Q: The target is a TetR family transcriptional regulator from Bacteroidota, and the binder is a nanobody.
Target sequence: MKDEYFKKGRVRQKQETREKILSSTQELMNSGEKFTLEDVAEKAGVSRATIYRYYSNIDILSAEAGIDINTKSPKTIYENLQGLEIKDKLLGVQEYYNNLALDNENAFRNYLSIVLTSDAKYNKRGARRSKTLKMVLEEANLTKSEITNLQNLFTVLMGIEPLIVTKDVCGLNNEQSKKLLKWGMELLLKGISIDKSE
Starting nanobody, numbered sequentially along the chain: QVQLQESGGGLVQPGGSLRLSCAASGSTSGILFMGWYRQVPGKERELVATISDSGFTNFADSARGRFTISRGNAKNTVYLQMNNLKPEDTAVYYCWSFHVGTEAYGTWGQGTQVTVSS

Predicted complex (target, then binder):
């Protein structure tokens, strides 16, 4: 019990510190002037040692902050889709993340380039897509295993990663890419039974 | 920013048919869904049918099999074909659109009355 309490407290404190660092970075980016990790630490009210624990360099931090400034929280995205049927909510989630990726394509490509070639701790991404999908899928009469499988499968059909494939490998433009991924999502939705939980 | 104009409501005998139309104008870029809801006085507005910008449809159980939904050639017009109408289909039918872009929001038409009565 004490160990779980301390563990949860440390997780929450770590998330709050990361949020302060990202928010401070966004403010410095808005100024248009160059800044360092030390400038971010000062603005966020954290020590130099602390900021280096979270980010190895300013390029990674700036890439994450750039994506974060334009991204709504999973809760906000989910709430904005209320009133839609479950399948339409899933299409709405896809539409949001594909528009987000295309509207900020250079930032997302830069972010992906940096994290794929960086420390393994930065390779874990896509939490927003995954969490948003889970919130919708939990409305359905589905097992935990089914929710996990659909959550993973639908993540493949949204965001910068599939758009890179459709554009760079398949040779499609932005609108063709969105249309193809939407069609793929629709085919999957026609093939599965999703009923609202009682 | 989006304006919806309904037409096609009216009085019809049980077993009859009606076709509702809705045209969207204004800032129609980013409309993901269009569709129809209906409302009986004293009850909540309920889904009838939706159609995505690529033709994916969703129907309420009460409408499935009797109603069809389609988009016009320009994709800013939606049609609801209602067949084998029953007295319980009597309601105000609202055109509805749902935008997904930087913001997500729904827009309602003014509604058109459908009355099924002998």
A: All structures and binding effects discussed here are computed, and however plausible they look, none has been measured.

Q: Take the first mutant, F56Y + W96S. What do these substitutions do?
A: The predicted effect is negative. In the starting design, F56 in CDR2 lies against the target's K87, L91, E186, L189 and K190, while W96 in CDR3 covers L84. With both changed, the model no longer settles on a placement. Serine is far smaller than tryptophan and has no ring to cover L84, which may be part of the cause, but the two substitutions are not separated. The starting design remains the current lead.

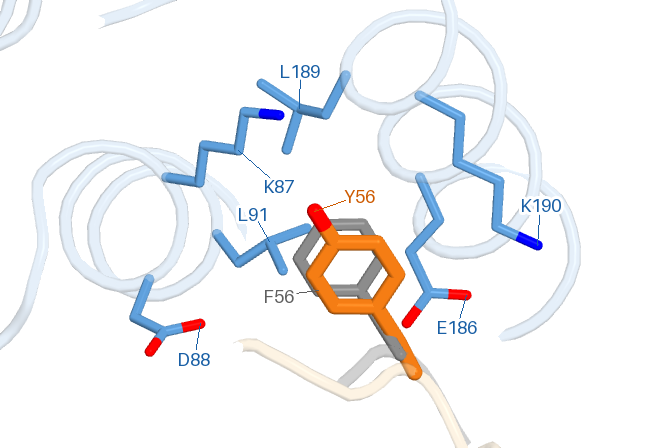
Close-up of F56Y, with the old side chain in gray, the new one in orange and the target's K87, D88, L91, E186, L189 and K190 in blue. Throughout, dashed lines are the polar contacts of just the one model drawn; the discussion ignores those that don't recur across predictions.

Q: What about S54T, also in CDR2?
A: This one has a positive predicted effect. S54 hydrogen-bonds to the target's E186, and T54 does the same, since threonine keeps the hydroxyl and adds only a methyl group. Next to it, the binder's D53, already in a salt bridge with the target's K182, now also makes close contact with that lysine's side chain. That is a small change, and it may not account for the whole gain. S54T is carried forward, so the current lead has T54.

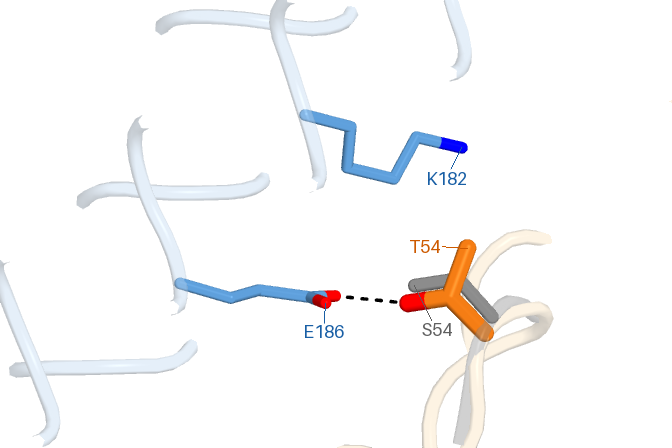
Close-up of S54T, with the target's K182 and E186.

Q: On that lead, what does T102P do in CDR3?
A: The predicted effect is strongly negative. T102 makes only slight contact with the target's K72, Y96 and D103, so little direct binding is at stake. With P102 the model finds no reliable placement. Proline stiffens the backbone, so a likely reason is that the loop can no longer take the shape its neighbours need. The current lead keeps T102.

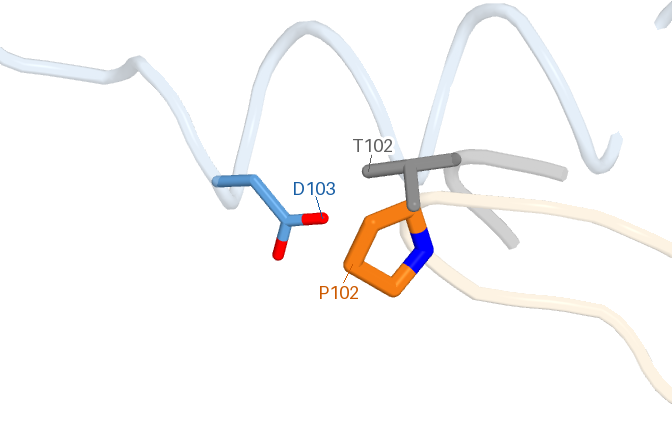
Close-up of T102P, laid onto the earlier design's pose, with the target's D103.

Q: Next come three substitutions together, S52T + G101S + E103S. How does this mutant fare?
A: Much worse than the current lead, by prediction. S52 in CDR2 hydrogen-bonds to the target's E186, G101 in CDR3 only grazes Y96 and N99, and E103 in CDR3 forms a salt bridge with K72. The altered design has no dependable pose. Serine carries no charge, so E103S removes the partner for K72, a plausible contributor, though the trio can't be untangled. None of the three is kept.

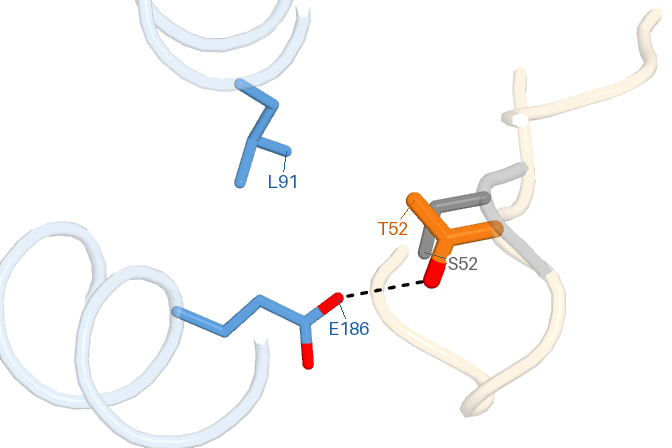
Close-up of S52T, with the target's L91 and E186.

Q: And S52T + V100Y + T102P?
A: Again the predicted effect is strongly negative. V100 in CDR3 sits against the target's E95 and Y96, and its backbone hydrogen-bonds to N99. The model can't place the triple mutant with any confidence, so it doesn't show what Y100 or T52 would touch. P102 is a reasonable suspect, having done badly alone, but the other two are not cleared. The current lead is unchanged.

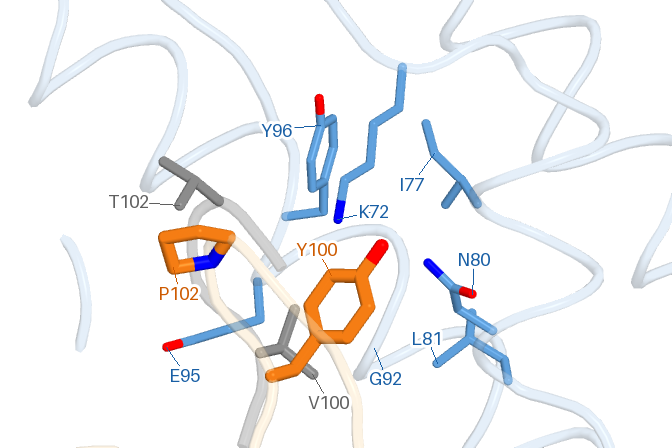
Close-up of V100Y + T102P, with the target's K72, I77, N80, L81, G92, E95 and Y96.

Q: Then what does V100Y do by itself?
A: Its predicted effect is strongly negative too. Here the substitution stands alone, so the loss belongs to it, at least in this lead. Tyrosine is much bulkier than valine, and the site may not accommodate it without other adjustments. With no trustworthy pose, that remains a guess. V100 stays.

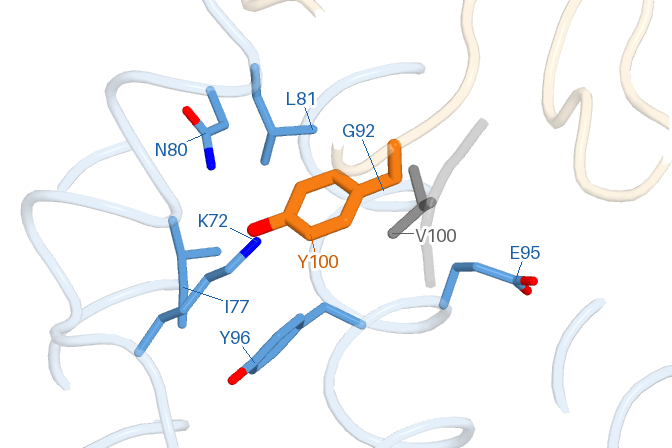
Close-up of V100Y, with the target's K72, I77, N80, L81, G92, E95 and Y96.

Q: What if V100Y comes with S52T and G106S?
A: Now the predicted effect is strongly positive. Y100 lies against the target's I77, N80, L81, G92 and Y96. Its side chain hydrogen-bonds to N80 and to the backbone of I77, while its own backbone keeps the bond to N99. T52 preserves the hydrogen bond to E186, and residue 106, late in CDR3, has no steady target contact before or after.
There are costs: Y37 loses its bond to the backbone of G83, F98 its contact with L84, and D53 its packing against K182. The broad new contact of Y100, both aromatic and polar, probably outweighs them. Yet V100Y fails alone, so its companions seem to matter, and the contacts don't show how. All three are carried forward, giving a current lead with T52, T54, Y100 and S106.

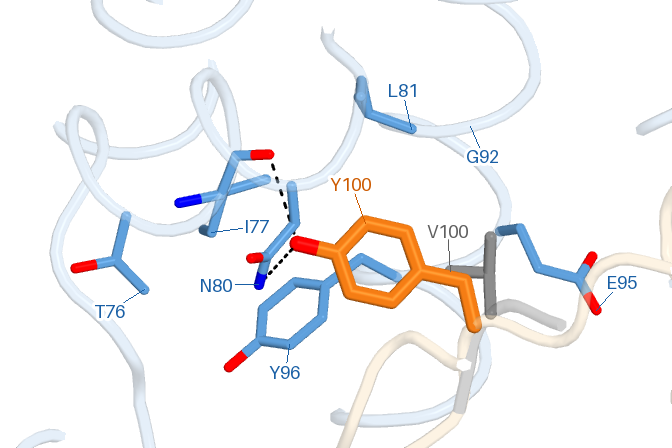
Close-up of V100Y, with the target's T76, I77, N80, L81, G92, E95 and Y96.

Q: T102P comes up again, now beside Y100. What is its effect?
A: Strongly negative, as predicted in the earlier lead. T102 still only grazes K72, Y96 and D103, and P102 again leaves the model without a settled pose. The same result in two backgrounds fits the idea that this loop position can't afford proline's rigidity. T102 stays.

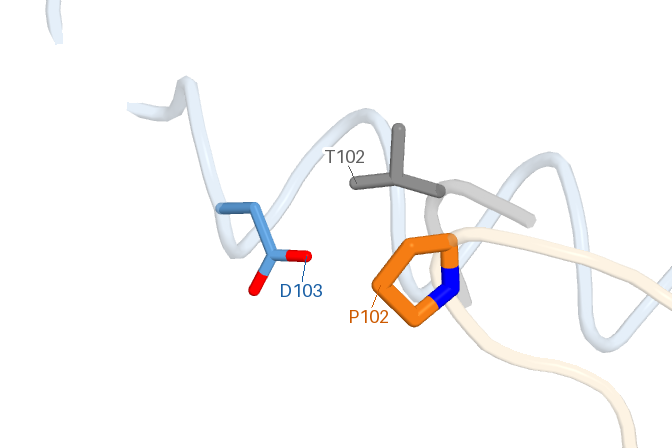
Close-up of T102P, with the target's D103.

Q: How about F56S + F98L?
A: The predicted effect is strongly negative. F56 spans the target's K87, L91, E186, L189 and K190, and F98 in CDR3 rests on L81. Serine is small and polar, a poor substitute for a ring over that surface, whereas leucine at least remains hydrophobic. No firm pose emerges, and the pair can't be divided. Both phenylalanines remain in the current lead.

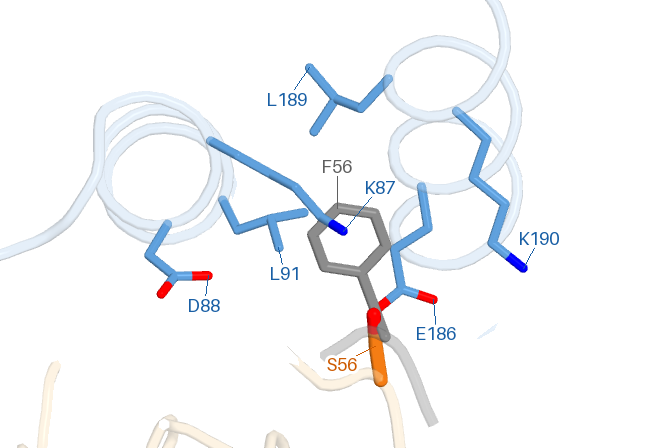
Close-up of F56S, with the target's K87, D88, L91, E186, L189 and K190.

Q: And F56A alone?
A: Here too the predicted effect is strongly negative, and this time the contacts are visible. A56 touches only the target's E186; those with K87, L91, L189 and K190 are gone. Alanine is simply too small to reach across them, which likely explains the drop. F56 is retained.

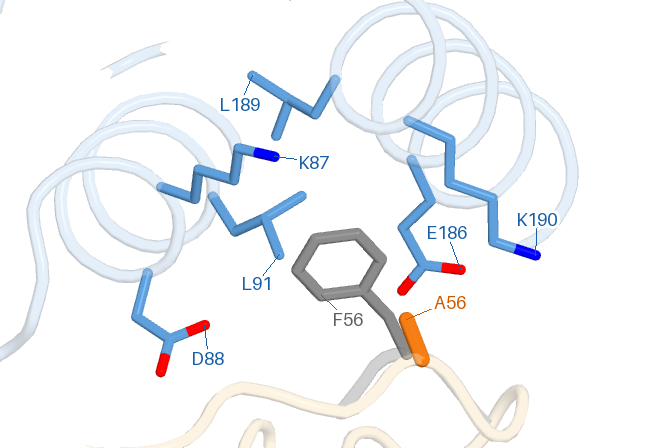
Close-up of F56A, with the target's K87, D88, L91, E186, L189 and K190.

Q: What happens with F98I + G101Q + T102E, all in CDR3?
A: The mutant is predicted to be far worse than the current lead. F98 loses its aromatic ring, which rests on the target's L81, while G101 and T102, both with only light contacts, gain larger side chains. Putting a bulky residue in place of glycine may disturb the loop, but no clear pose is available to test that, and blame can't be assigned. The lead stands.

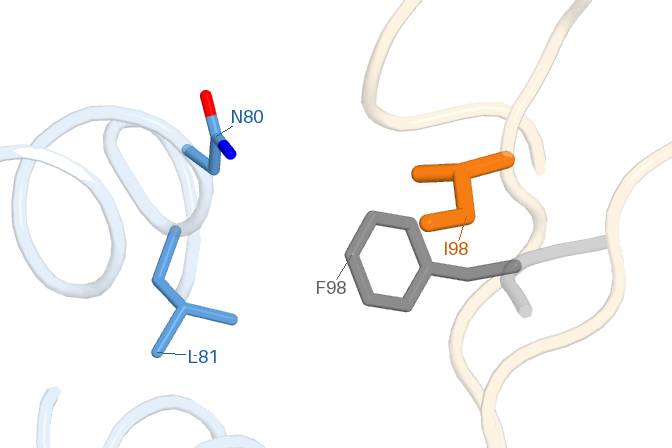
Close-up of F98I, with the target's N80 and L81.

Q: Consider T50S + T52Y + F98I.
A: The predicted effect is strongly negative. In the lead, T50 hydrogen-bonds to the target's D88, T52 to E186, and F98 sits on L81. Serine retains a hydroxyl, so T50S is the mildest change chemically; tyrosine at 52 is much larger than threonine and may crowd CDR2. The model offers no sure placement, and the three remain entangled. Nothing is carried forward.

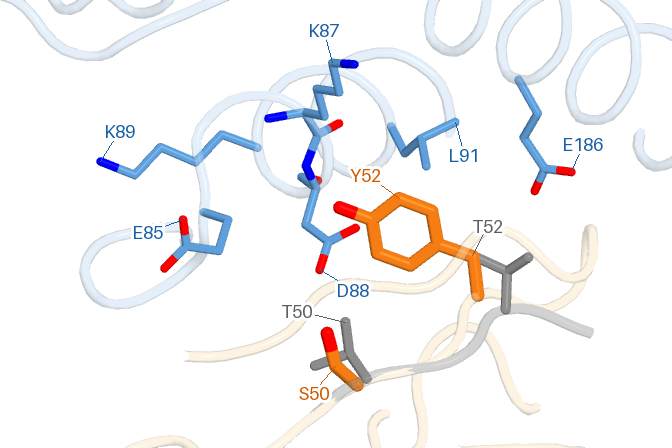
Close-up of T52Y + T50S, laid onto the earlier design's pose, with the target's E85, K87, D88, K89, L91 and E186.

Q: And F33Y + T52E + W96Q?
A: Strongly negative again, by prediction. F33 in CDR1 sits against the target's D88 and L91, T52 bonds to E186, and W96 covers L84. A glutamate at 52 would face the target's own glutamate, and like charges repel, so T52E is one plausible culprit. W96Q also gives up an aromatic ring. The pose is unresolved and the shares unknown, so the lead is unchanged.

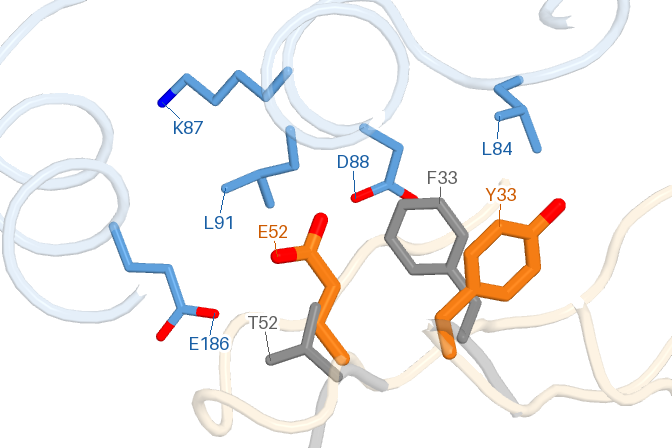
Close-up of F33Y + T52E, laid onto the earlier design's pose, with the target's L84, K87, D88, L91 and E186.

Q: What does D53V + Y100V do?
A: The predicted effect is strongly negative. D53 in CDR2 forms a salt bridge with the target's K182, which uncharged valine can't make. Y100V restores the starting residue but gives up the ring and hydroxyl that serve I77, N80, L81, G92 and Y96. Either loss could hurt, and the model gives no solid pose to weigh them. D53 and Y100 stay.

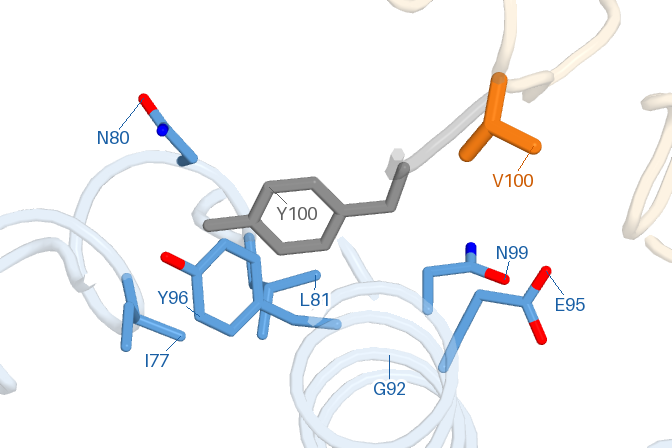
Close-up of Y100V, laid onto the earlier design's pose, with the target's I77, N80, L81, G92, E95, Y96 and N99.

Q: Now T54S + F56Y, which returns residue 54 to serine.
A: This mutant has a positive predicted effect. S54 keeps the hydrogen bond to the target's E186. Y56 still covers L91, E186, L189 and K190, though not K87, and the binder's L32 in CDR1 loses contact with K182. Tyrosine retains the large ring, which may be why it is tolerated, but the listed contacts don't explain an improvement, and the two substitutions aren't separated. Both are carried forward, so the current lead has T52, S54, Y56, Y100 and S106.

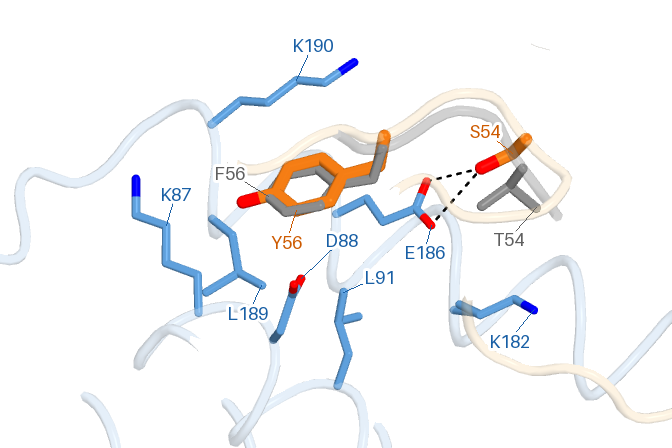
Close-up of F56Y + T54S, with the target's K87, D88, L91, K182, E186, L189 and K190.

Q: And Y100M + A104H?
A: The predicted effect is strongly negative. M100 still touches the target's L81, G92 and Y96, and its backbone keeps the bond to N99, but contact with I77 and both side-chain hydrogen bonds are lost. H104 adds a hydrogen bond to N80, which A104 only packs against. The whole pose shifts, and N58 loses its bond to D88 and E103 its salt bridge with K72. Methionine can't replace tyrosine's hydroxyl, a likely part of the loss, though H104 may share it. Neither is kept.

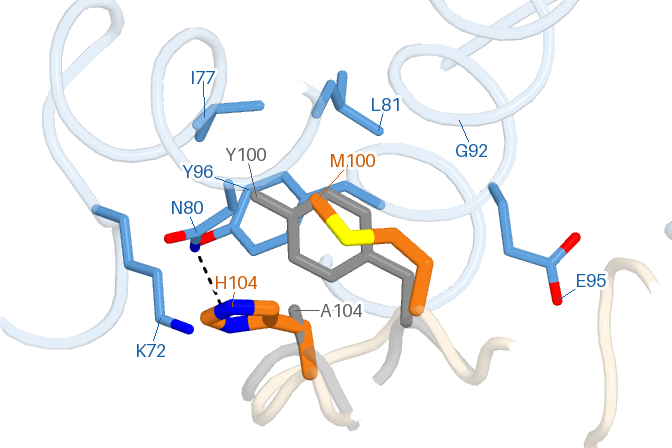
Close-up of Y100M + A104H, with the target's K72, I77, N80, L81, G92, E95 and Y96.

Q: Which design is best overall, then?
A: The T54S + F56Y mutant, which differs from the starting design by S52T, F56Y, V100Y and G106S. It is predicted to bind far better than the start.
Best design: QVQLQESGGGLVQPGGSLRLSCAASGSTSGILFMGWYRQVPGKERELVATITDSGYTNFADSARGRFTISRGNAKNTVYLQMNNLKPEDTAVYYCWSFHYGTEAYSTWGQGTQVTVSS

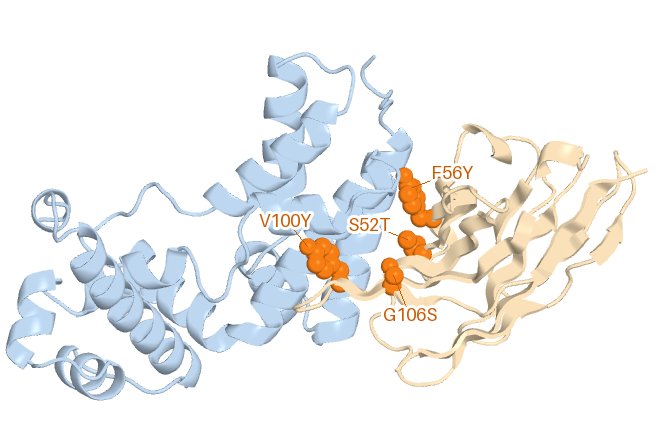
The whole complex, with the target in pale blue, the binder in pale orange and the side chains that differ from the start as orange spheres.

Q: What does this target want from a binder?
A: The predictions favor a large aromatic residue at 56, over L91, E186, L189 and K190: phenylalanine and tyrosine both serve, while alanine fails alone. At 100 they favor tyrosine, which reaches I77, N80, L81, G92 and Y96, but only in the right company, since it fails without S52T and G106S. Small hydroxyl residues suit 50, 52 and 54, facing D88 and E186; serine and threonine both work at 54, while bulk or negative charge at 52 appears only in failing mixtures. Acids at 53 and 103 pair with K182 and K72, and the mixed mutants that remove them do badly. F33, W96 and F98 cover D88, L91, L84 and L81, and are best left aromatic, though their replacements were never tested singly. The clearest thing to avoid is proline at 102, which fails in two different leads despite that residue's slight contact.